# Tuning a minibinder against a phage ASCH domain protein

The target was an ASCH domain-containing protein from an unclassified member of the Caudoviricetes, the tailed phages. The sequence used may represent just one domain of it.

Target sequence: MLYNFKAQFVPAIRSGDKRQTIRAPRKSRHVRPGETVHIYTGPRFQPKKVGEAPCIEVVTIQLNLNDRTIQAHTEDESGAVLQVWTRCGAIEGQHPDRLAQADGFKDWEEMRSWFAQTHGPAGEFRGVLIKWDYGRFYPA

Starting design, a 78-residue minibinder: FNSNLNFTPEQERIAQEITFAFIRSASEADQQRFARFLREEDPTSRDAMEYLVRWLERNDSGVSPELFREARRLIAQL

Folding the sequences together gives this model.
Amino acid sequence: MLYNFKAQFVPAIRSGDKRQTIRAPRKSRHVRPGETVHIYTGPRFQPKKVGEAPCIEVVTIQLNLNDRTIQAHTEDESGAVLQVWTRCGAIEGQHPDRLAQADGFKDWEEMRSWFAQTHGPAGEFRGVLIKWDYGRFYPA
Amino acid sequence: FNSNLNFTPEQERIAQEITFAFIRSASEADQQRFARFLREEDPTSRDAMEYLVRWLERNDSGVSPELFREARRLIAQL
Repeated sequence: MLYNFKAQFVPAIRSGDKRQTIRAPRKSRHVRPGETVHIYTGPRFQPKKVGEAPCIEVVTIQLNLNDRTIQAHTEDESGAVLQVWTRCGAIEGQHPDRLAQADGFKDWEEMRSWFAQTHGPAGEFRGVLIKWDYGRFYPA
Repeated sequence: FNSNLNFTPEQERIAQEITFAFIRSASEADQQRFARFLREEDPTSRDAMEYLVRWLERNDSGVSPELFREARRLIAQL
């Protein structure tokens, strides 16, 4: 599965400081554990490859951007909930600032502002958290 | 104002899925041909989308009929 990243995240992806991404639902499926995450950056019609790594985890995530709450769960292939984490052990299930830092932001407030600007000022975001194995990161 | 500047989040998603379907399916030679088209013809976003959709249709790329419908709707909006 191929994913495009804003240029601001590329240095952290290359260094391994960013090893995950939060993505909205889409018509084509997201990557599954064991599949390759292909990492791209660049213009809409000419993305350039940054590198690739194996996917190690995908969780469904709900963020409440107004009250700093995080909920996550896994689903089976039918969409049935398998496991639920509040404060998400799978995403370091901790303070919202640590989630934001793992995703390449300074803190929760920076991430909230970015999401509001990028996805609109909704108070809640639902999507997937995708984690890759940086230890097996293969640069382009 | 805004005449190729910003896609909505939904339009950006569709364009990205089409572009990545092309990258996944196309040879290096076909990708370089598209890059030359962008550079030398300086097409609109509409023309770039039409190029990619036509290529994907002709090459049995495994793109779903639903994604093709969304892409054609985007083309009509541009």

The site spanned a patch of the target's strands, including Leu2, Tyr3, Asn4 and Tyr40, and loop segments around Lys27 and from Arg44 to Pro47. The binder's first helix ran across these features, with its other helices alongside.

Every structure here, and every gain or loss in binding, was computed rather than measured. Each mutant was built on the best design up to that point, the baseline, and compared with it.

## 1. E17R

Glu17, in the binder's first helix, hydrogen-bonded to both the side chain and the backbone of the target's Ser28. With E17R, predicted engagement with the target was severely impaired, and the mutation was dropped.

The mutant could not be placed reliably on the target. A carboxylate can accept a hydrogen bond from a backbone NH, which arginine's side chain cannot. The swap also brought positive charge toward the target's Arg26 and Lys27, and both effects probably hurt.

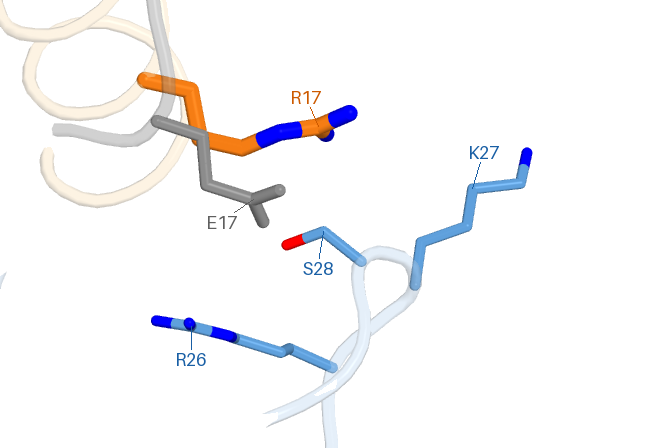
E17R beside the target's Arg26, Lys27 and Ser28, with the old side chain in gray, the new one in orange and target residues in blue. Only one of the repeated predictions is pictured each time, with dashes for its possible hydrogen bonds; the text follows the consensus of the predictions, so the two can differ.

## 2. D42N and S45A

The binder's Asp42 sat in a loop with no consistent target contact, while Ser45, in the third helix, grazed the target's Arg44 and Phe45. The D42N/S45A mutant was predicted to perform better than the baseline and took its place.

Asn42 stayed clear of the target, and Ala45 brushed only Phe45. Elsewhere, the binder's Phe1 and Ala15 came to rest against Phe45, while Glu12 stopped packing against Arg44. Alanine may have suited the helix and its aromatic neighbor better than serine, but neither mutation was tested alone.

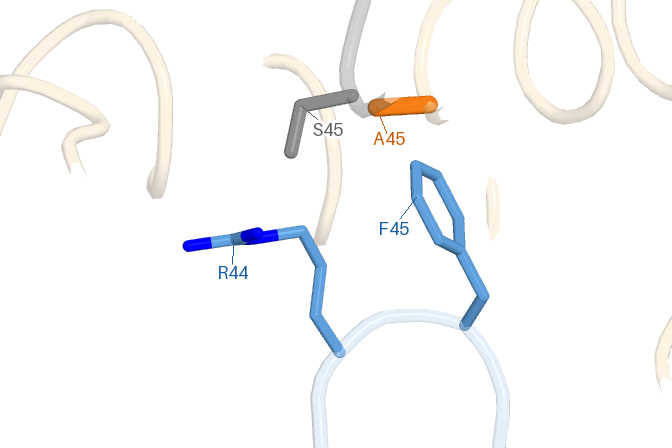
S45A next to the target's Arg44 and Phe45.

## 3. F7W and F20I

Phe7, in the binder's N-terminal loop, leaned against the target's Arg44. Phe20, in the first helix, covered the target's Leu2, Tyr3, Asn4, Tyr40 and Pro47. Introducing F7W and F20I sharply lowered predicted affinity, so neither was kept.

Trp7 still met Arg44, but Ile20 no longer reached Tyr3 or Asn4. The binder shifted, bringing its Glu10 to the target's Lys27 and Ser28 and taking its Ala15 off Phe45. Isoleucine probably covered the strands less well than a flat ring, though the bulkier tryptophan may have shared the blame.

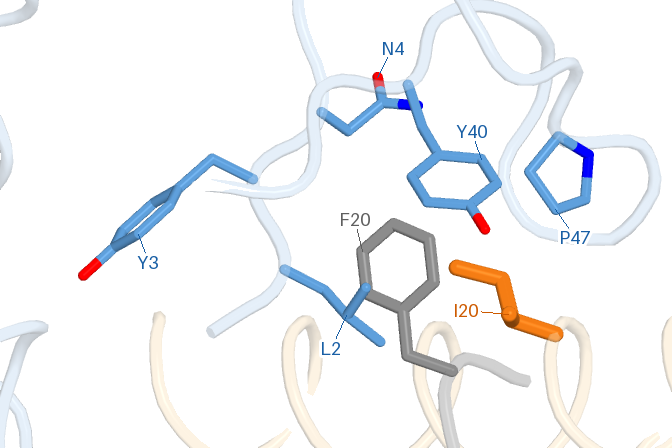
F20I among the target's Leu2, Tyr3, Asn4, Tyr40 and Pro47.

## 4. F34Y and E66D

The binder's Phe34, in the second helix, pressed against the target's Phe45, and Glu66, in the fourth, lightly touched the target's Lys27. With F34Y and E66D, modelled engagement was impaired, and the pair was set aside.

Tyr34 traded ring packing for a hydrogen bond to the backbone of Phe45, and the shorter Asp66 lost touch with Lys27. The binder's Phe7 gained contact with Phe45, and its Glu12 packed against Arg44 again. Either lost contact could have explained the decline.

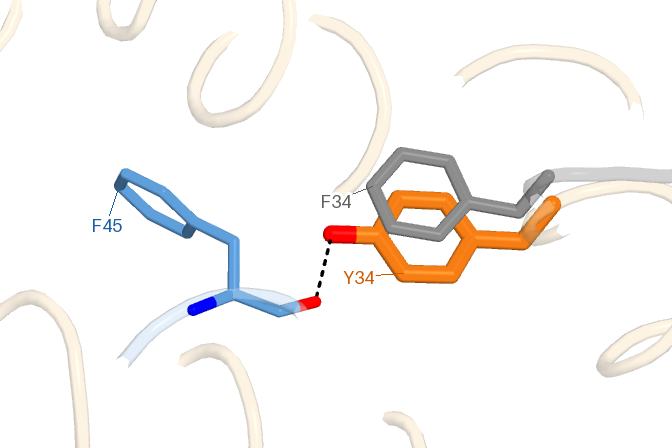
F34Y beside the target's Phe45.

## 5. R24Y

Arg24, in the binder's first helix, only skimmed the target's Leu2. The R24Y mutant was predicted to perform on par with the baseline, which stayed in place.

Tyr24 touched Leu2 just as lightly. The position probably lay too far out on the rim for an aromatic ring to bury useful surface.

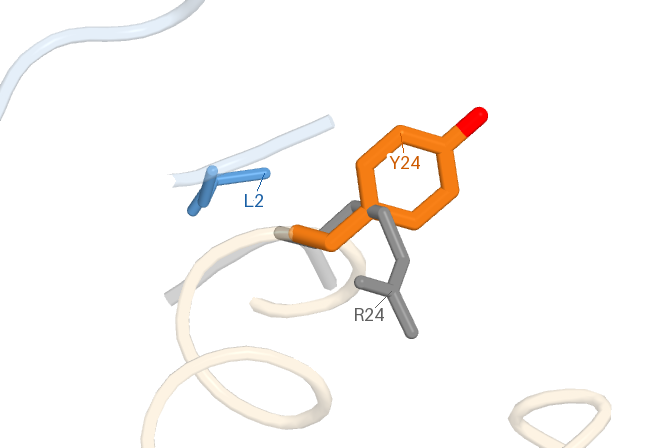
R24Y near the target's Leu2.

## 6. M49R

Met49, in the binder's third helix, was among the nonpolar residues cradling the target's Phe45. Introducing M49R greatly reduced computed affinity, and methionine stayed.

No trustworthy binding arrangement emerged. Arginine likely put a charge into a greasy pocket, where it would be costly to bury, and close to the target's equally positive Arg44.

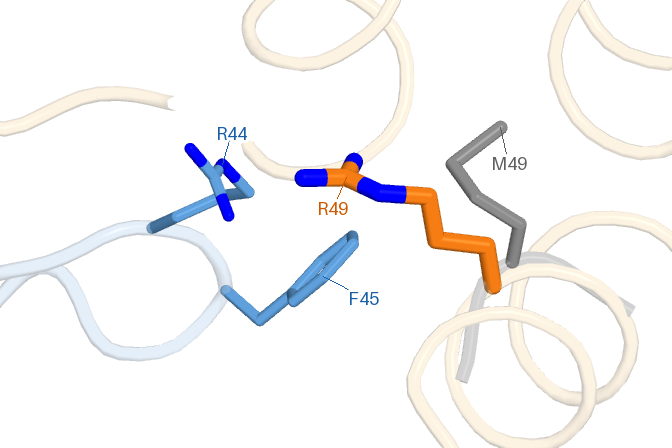
M49R, overlaid on the baseline's pose, with the target's Arg44 and Phe45.

## 7. F7M and A48R

The binder's Phe7 lay against the target's Arg44, and Ala48, in the third helix, sat against the target's Phe45. With F7M and A48R, engagement was expected to be badly impaired, and both were discarded.

The model could not settle on a complex. A long, charged arginine in place of alanine plausibly crowded the Phe45 pocket, while methionine removed a flat face from beside Arg44. Their separate costs remained unknown.

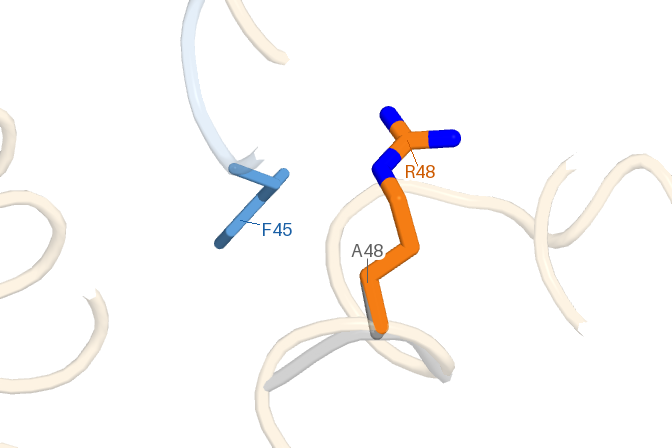
A48R, overlaid on the baseline's pose, with the target's Phe45.

## 8. E12I

Glu12, in the binder's first helix, formed a salt bridge with the target's Arg44. The E12I mutant was predicted to perform far worse than the baseline and was not kept.

Its position on the target was too uncertain to read contacts from. Isoleucine has no charge to offer an arginine, so the result suggested that the salt bridge was an important anchor.

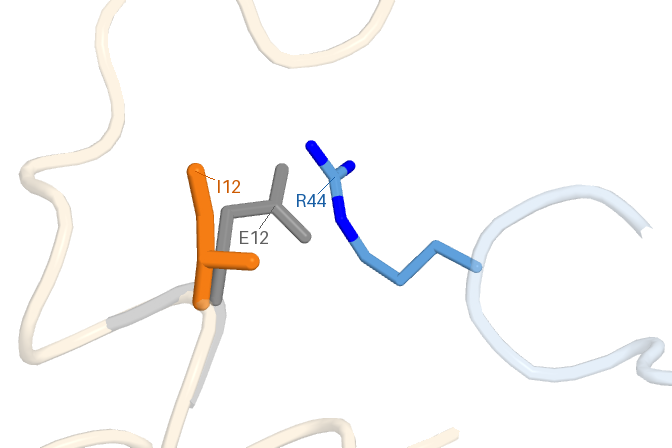
E12I, overlaid on the baseline's pose, with the target's Arg44.

## 9. F34Y

This mutant changed only the binder's Phe34, whose ring lay against the target's Phe45. Introducing F34Y lowered predicted affinity, and the baseline held.

Tyr34 again made the hydrogen bond to the Phe45 backbone and gave up the packing, while the binder's Ser3 gained contact with Phe45. So F34Y could do harm without E66D. The new bond apparently did not repay the lost nonpolar contact.

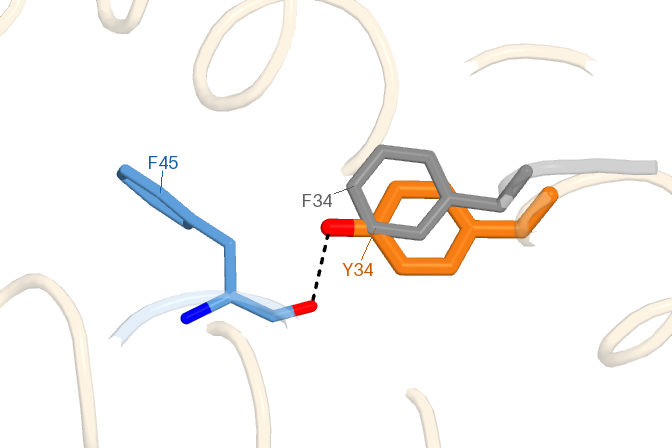
F34Y as a single mutation, with the target's Phe45.

## 10. R13E

Arg13, in the binder's first helix, had no lasting contact with the target. With R13E, predicted engagement was enhanced, and this became the baseline.

Glu13 settled against the target's Arg26. The binder's Pro9, Glu12 and Gln16 gained packing with the target's Thr118, Arg44 and Asn4, respectively, while Ala15 left Phe45. No salt bridge appeared at Glu13, but reversing the charge probably relieved repulsion from the basic loop and let the helix sit closer.

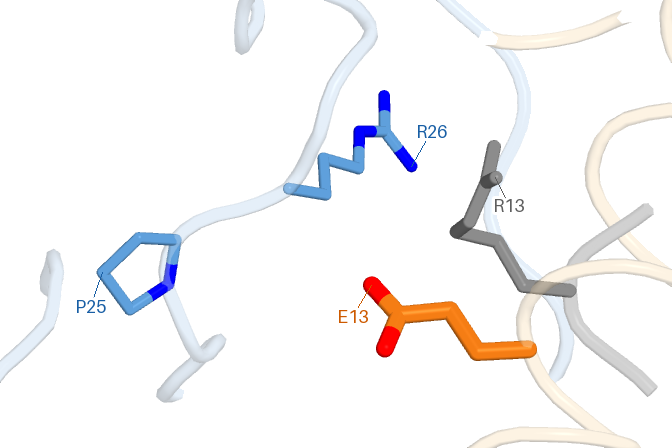
R13E beside the target's Pro25 and Arg26.

## 11. F7Y

The binder's Phe7, which rested on the target's Arg44, was now changed by itself. The F7Y mutant was predicted to perform worse than the baseline and was dropped.

Tyr7 kept the same contact, so the contacts did not explain the loss. Still, every replacement tried for Phe7, alone or paired, belonged to a design with weaker predicted binding.

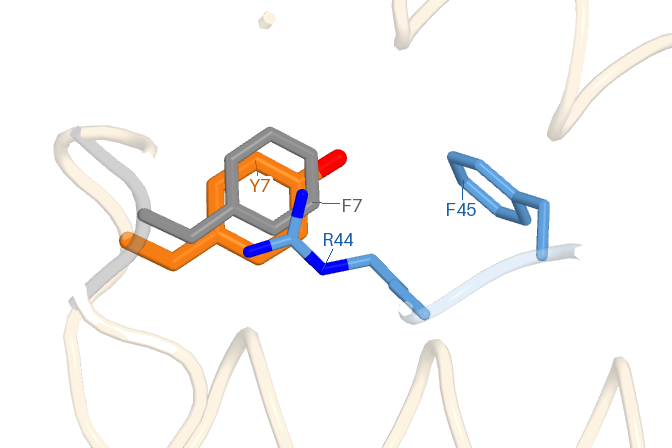
F7Y next to the target's Arg44 and Phe45.

## 12. R24K

The binder's Arg24 still made only glancing contact with the target's Leu2. Introducing R24K left computed affinity about the same, and arginine was retained.

Lys24 made no regular contact with the target. Together with R24Y, this suggested that the position contributed little to the interface.

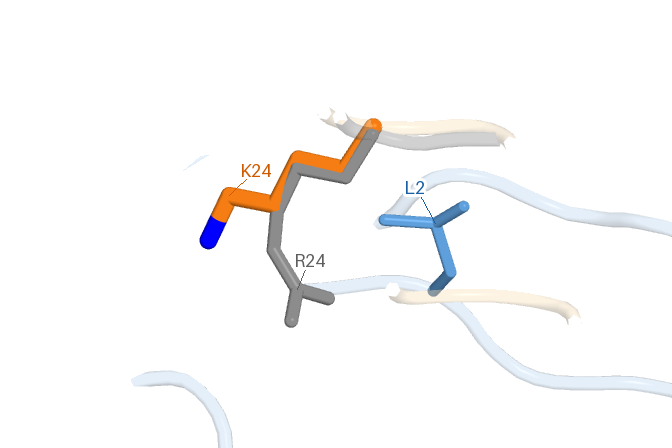
R24K near the target's Leu2.

## 13. N4Q

The binder's Asn4, in its N-terminal loop, made a backbone hydrogen bond with the target's Arg44. With N4Q, modelled engagement was preserved, and the baseline was unchanged.

Gln4 had no persistent target contact. Losing the bond cost little, perhaps because this end of the chain was flexible and other binder residues already held Arg44.

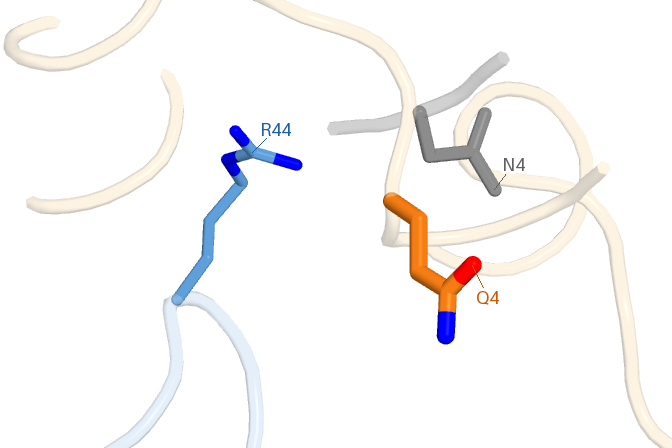
The binder's N4Q mutation near the target's Arg44.

## 14. P9E

Pro9, at the start of the binder's first helix, touched Thr118 in a helix of the target. The P9E mutant was predicted to perform on par with the baseline and was not adopted.

Glu9 kept Thr118 and added both packing and a hydrogen bond with the target's His119. A polar bond at the edge of an interface competes with water, which may be why it brought no clear gain.

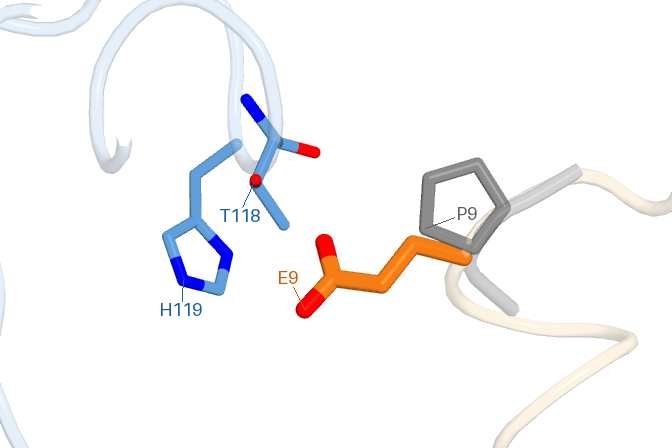
P9E beside the target's Thr118 and His119.

## 15. Q16E

Gln16, in the binder's first helix, lay against the target's Asn4. Introducing Q16E raised predicted affinity, and the mutant became the baseline.

Glu16 kept the Asn4 contact. Around the target's Arg44, the binder's Leu5 gained a backbone hydrogen bond, while Thr19 lost its bond to the arginine's backbone and Glu12 lost its packing. Glutamate matches glutamine's shape closely, so the gain probably came from charge, perhaps through longer-range attraction to the target's nearby Arg23.

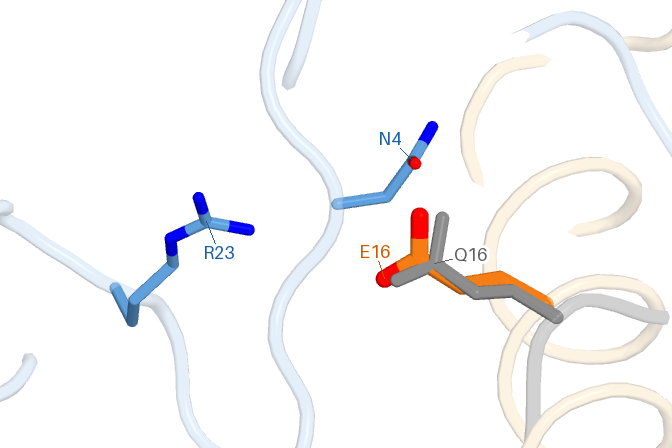
Q16E with the target's Asn4 and Arg23.

## 16. F34W

The binder's Phe34 still formed part of the pocket around the target's Phe45. With F34W, engagement was expected to be preserved, and phenylalanine stayed.

Trp34 hydrogen-bonded to the Phe45 backbone, as tyrosine had, but also kept the packing. The binder's Ala15 regained contact with Phe45 too. The contrast with tyrosine suggested that packing mattered here and the hydrogen bond added little.

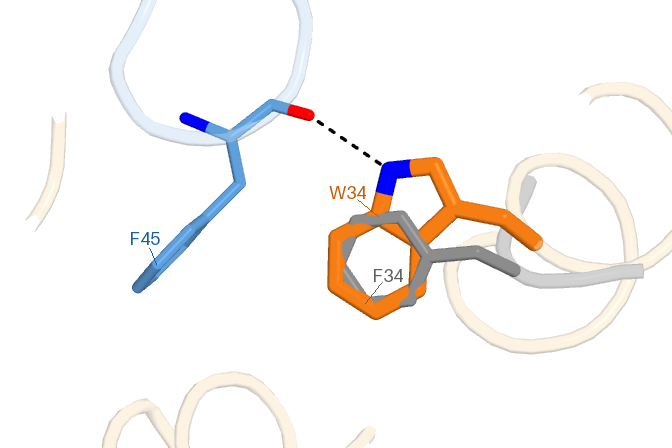
F34W beside the target's Phe45.

## The resulting design

The best design carried R13E, Q16E, D42N and S45A. It was predicted to bind far better than the starting design, with a confidently modelled interface.

Final sequence: FNSNLNFTPEQEEIAEEITFAFIRSASEADQQRFARFLREENPTARDAMEYLVRWLERNDSGVSPELFREARRLIAQL

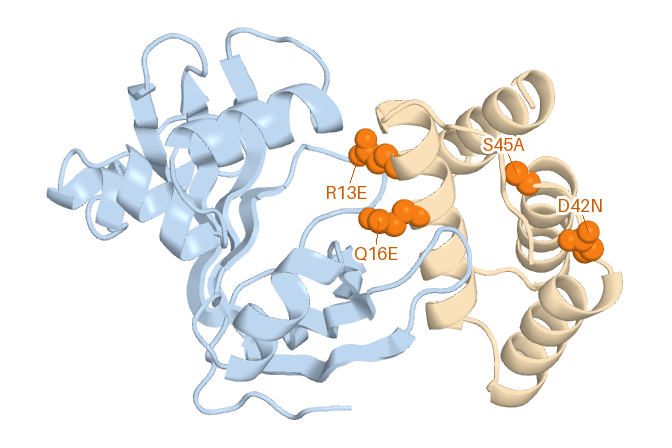
The whole final complex, with the target in pale blue, the binder in pale orange and the side chains that differ from the start as orange spheres.

## What this target wants

The predictions favored a nonpolar pocket around the target's Phe45, lined by the binder's Phe1, Thr19, Phe34, Leu38, Ala48, Met49 and Leu52. Position 34 needed a ring that kept its packing, either phenylalanine or tryptophan. Phe20 and Ile23 covered the target's Leu2, Tyr40 and Pro47, and a broad aromatic looked preferable at position 20, although it was never changed alone.

They also favored an acidic first helix facing this basic site: Glu12 for the target's Arg44, Glu13 beside Arg26, Glu16 by Asn4, and Glu17 for the Lys27 and Ser28 backbone and the Ser28 hydroxyl. Phenylalanine fared best at position 7, against Arg44. Binder positions 4, 9 and 24 tolerated the changes tried.

The models argued against arginine at binder positions 13 and 17 or inside the Phe45 pocket, against losing the Glu12 salt bridge, and against trading nonpolar packing for a hydrogen bond at position 34.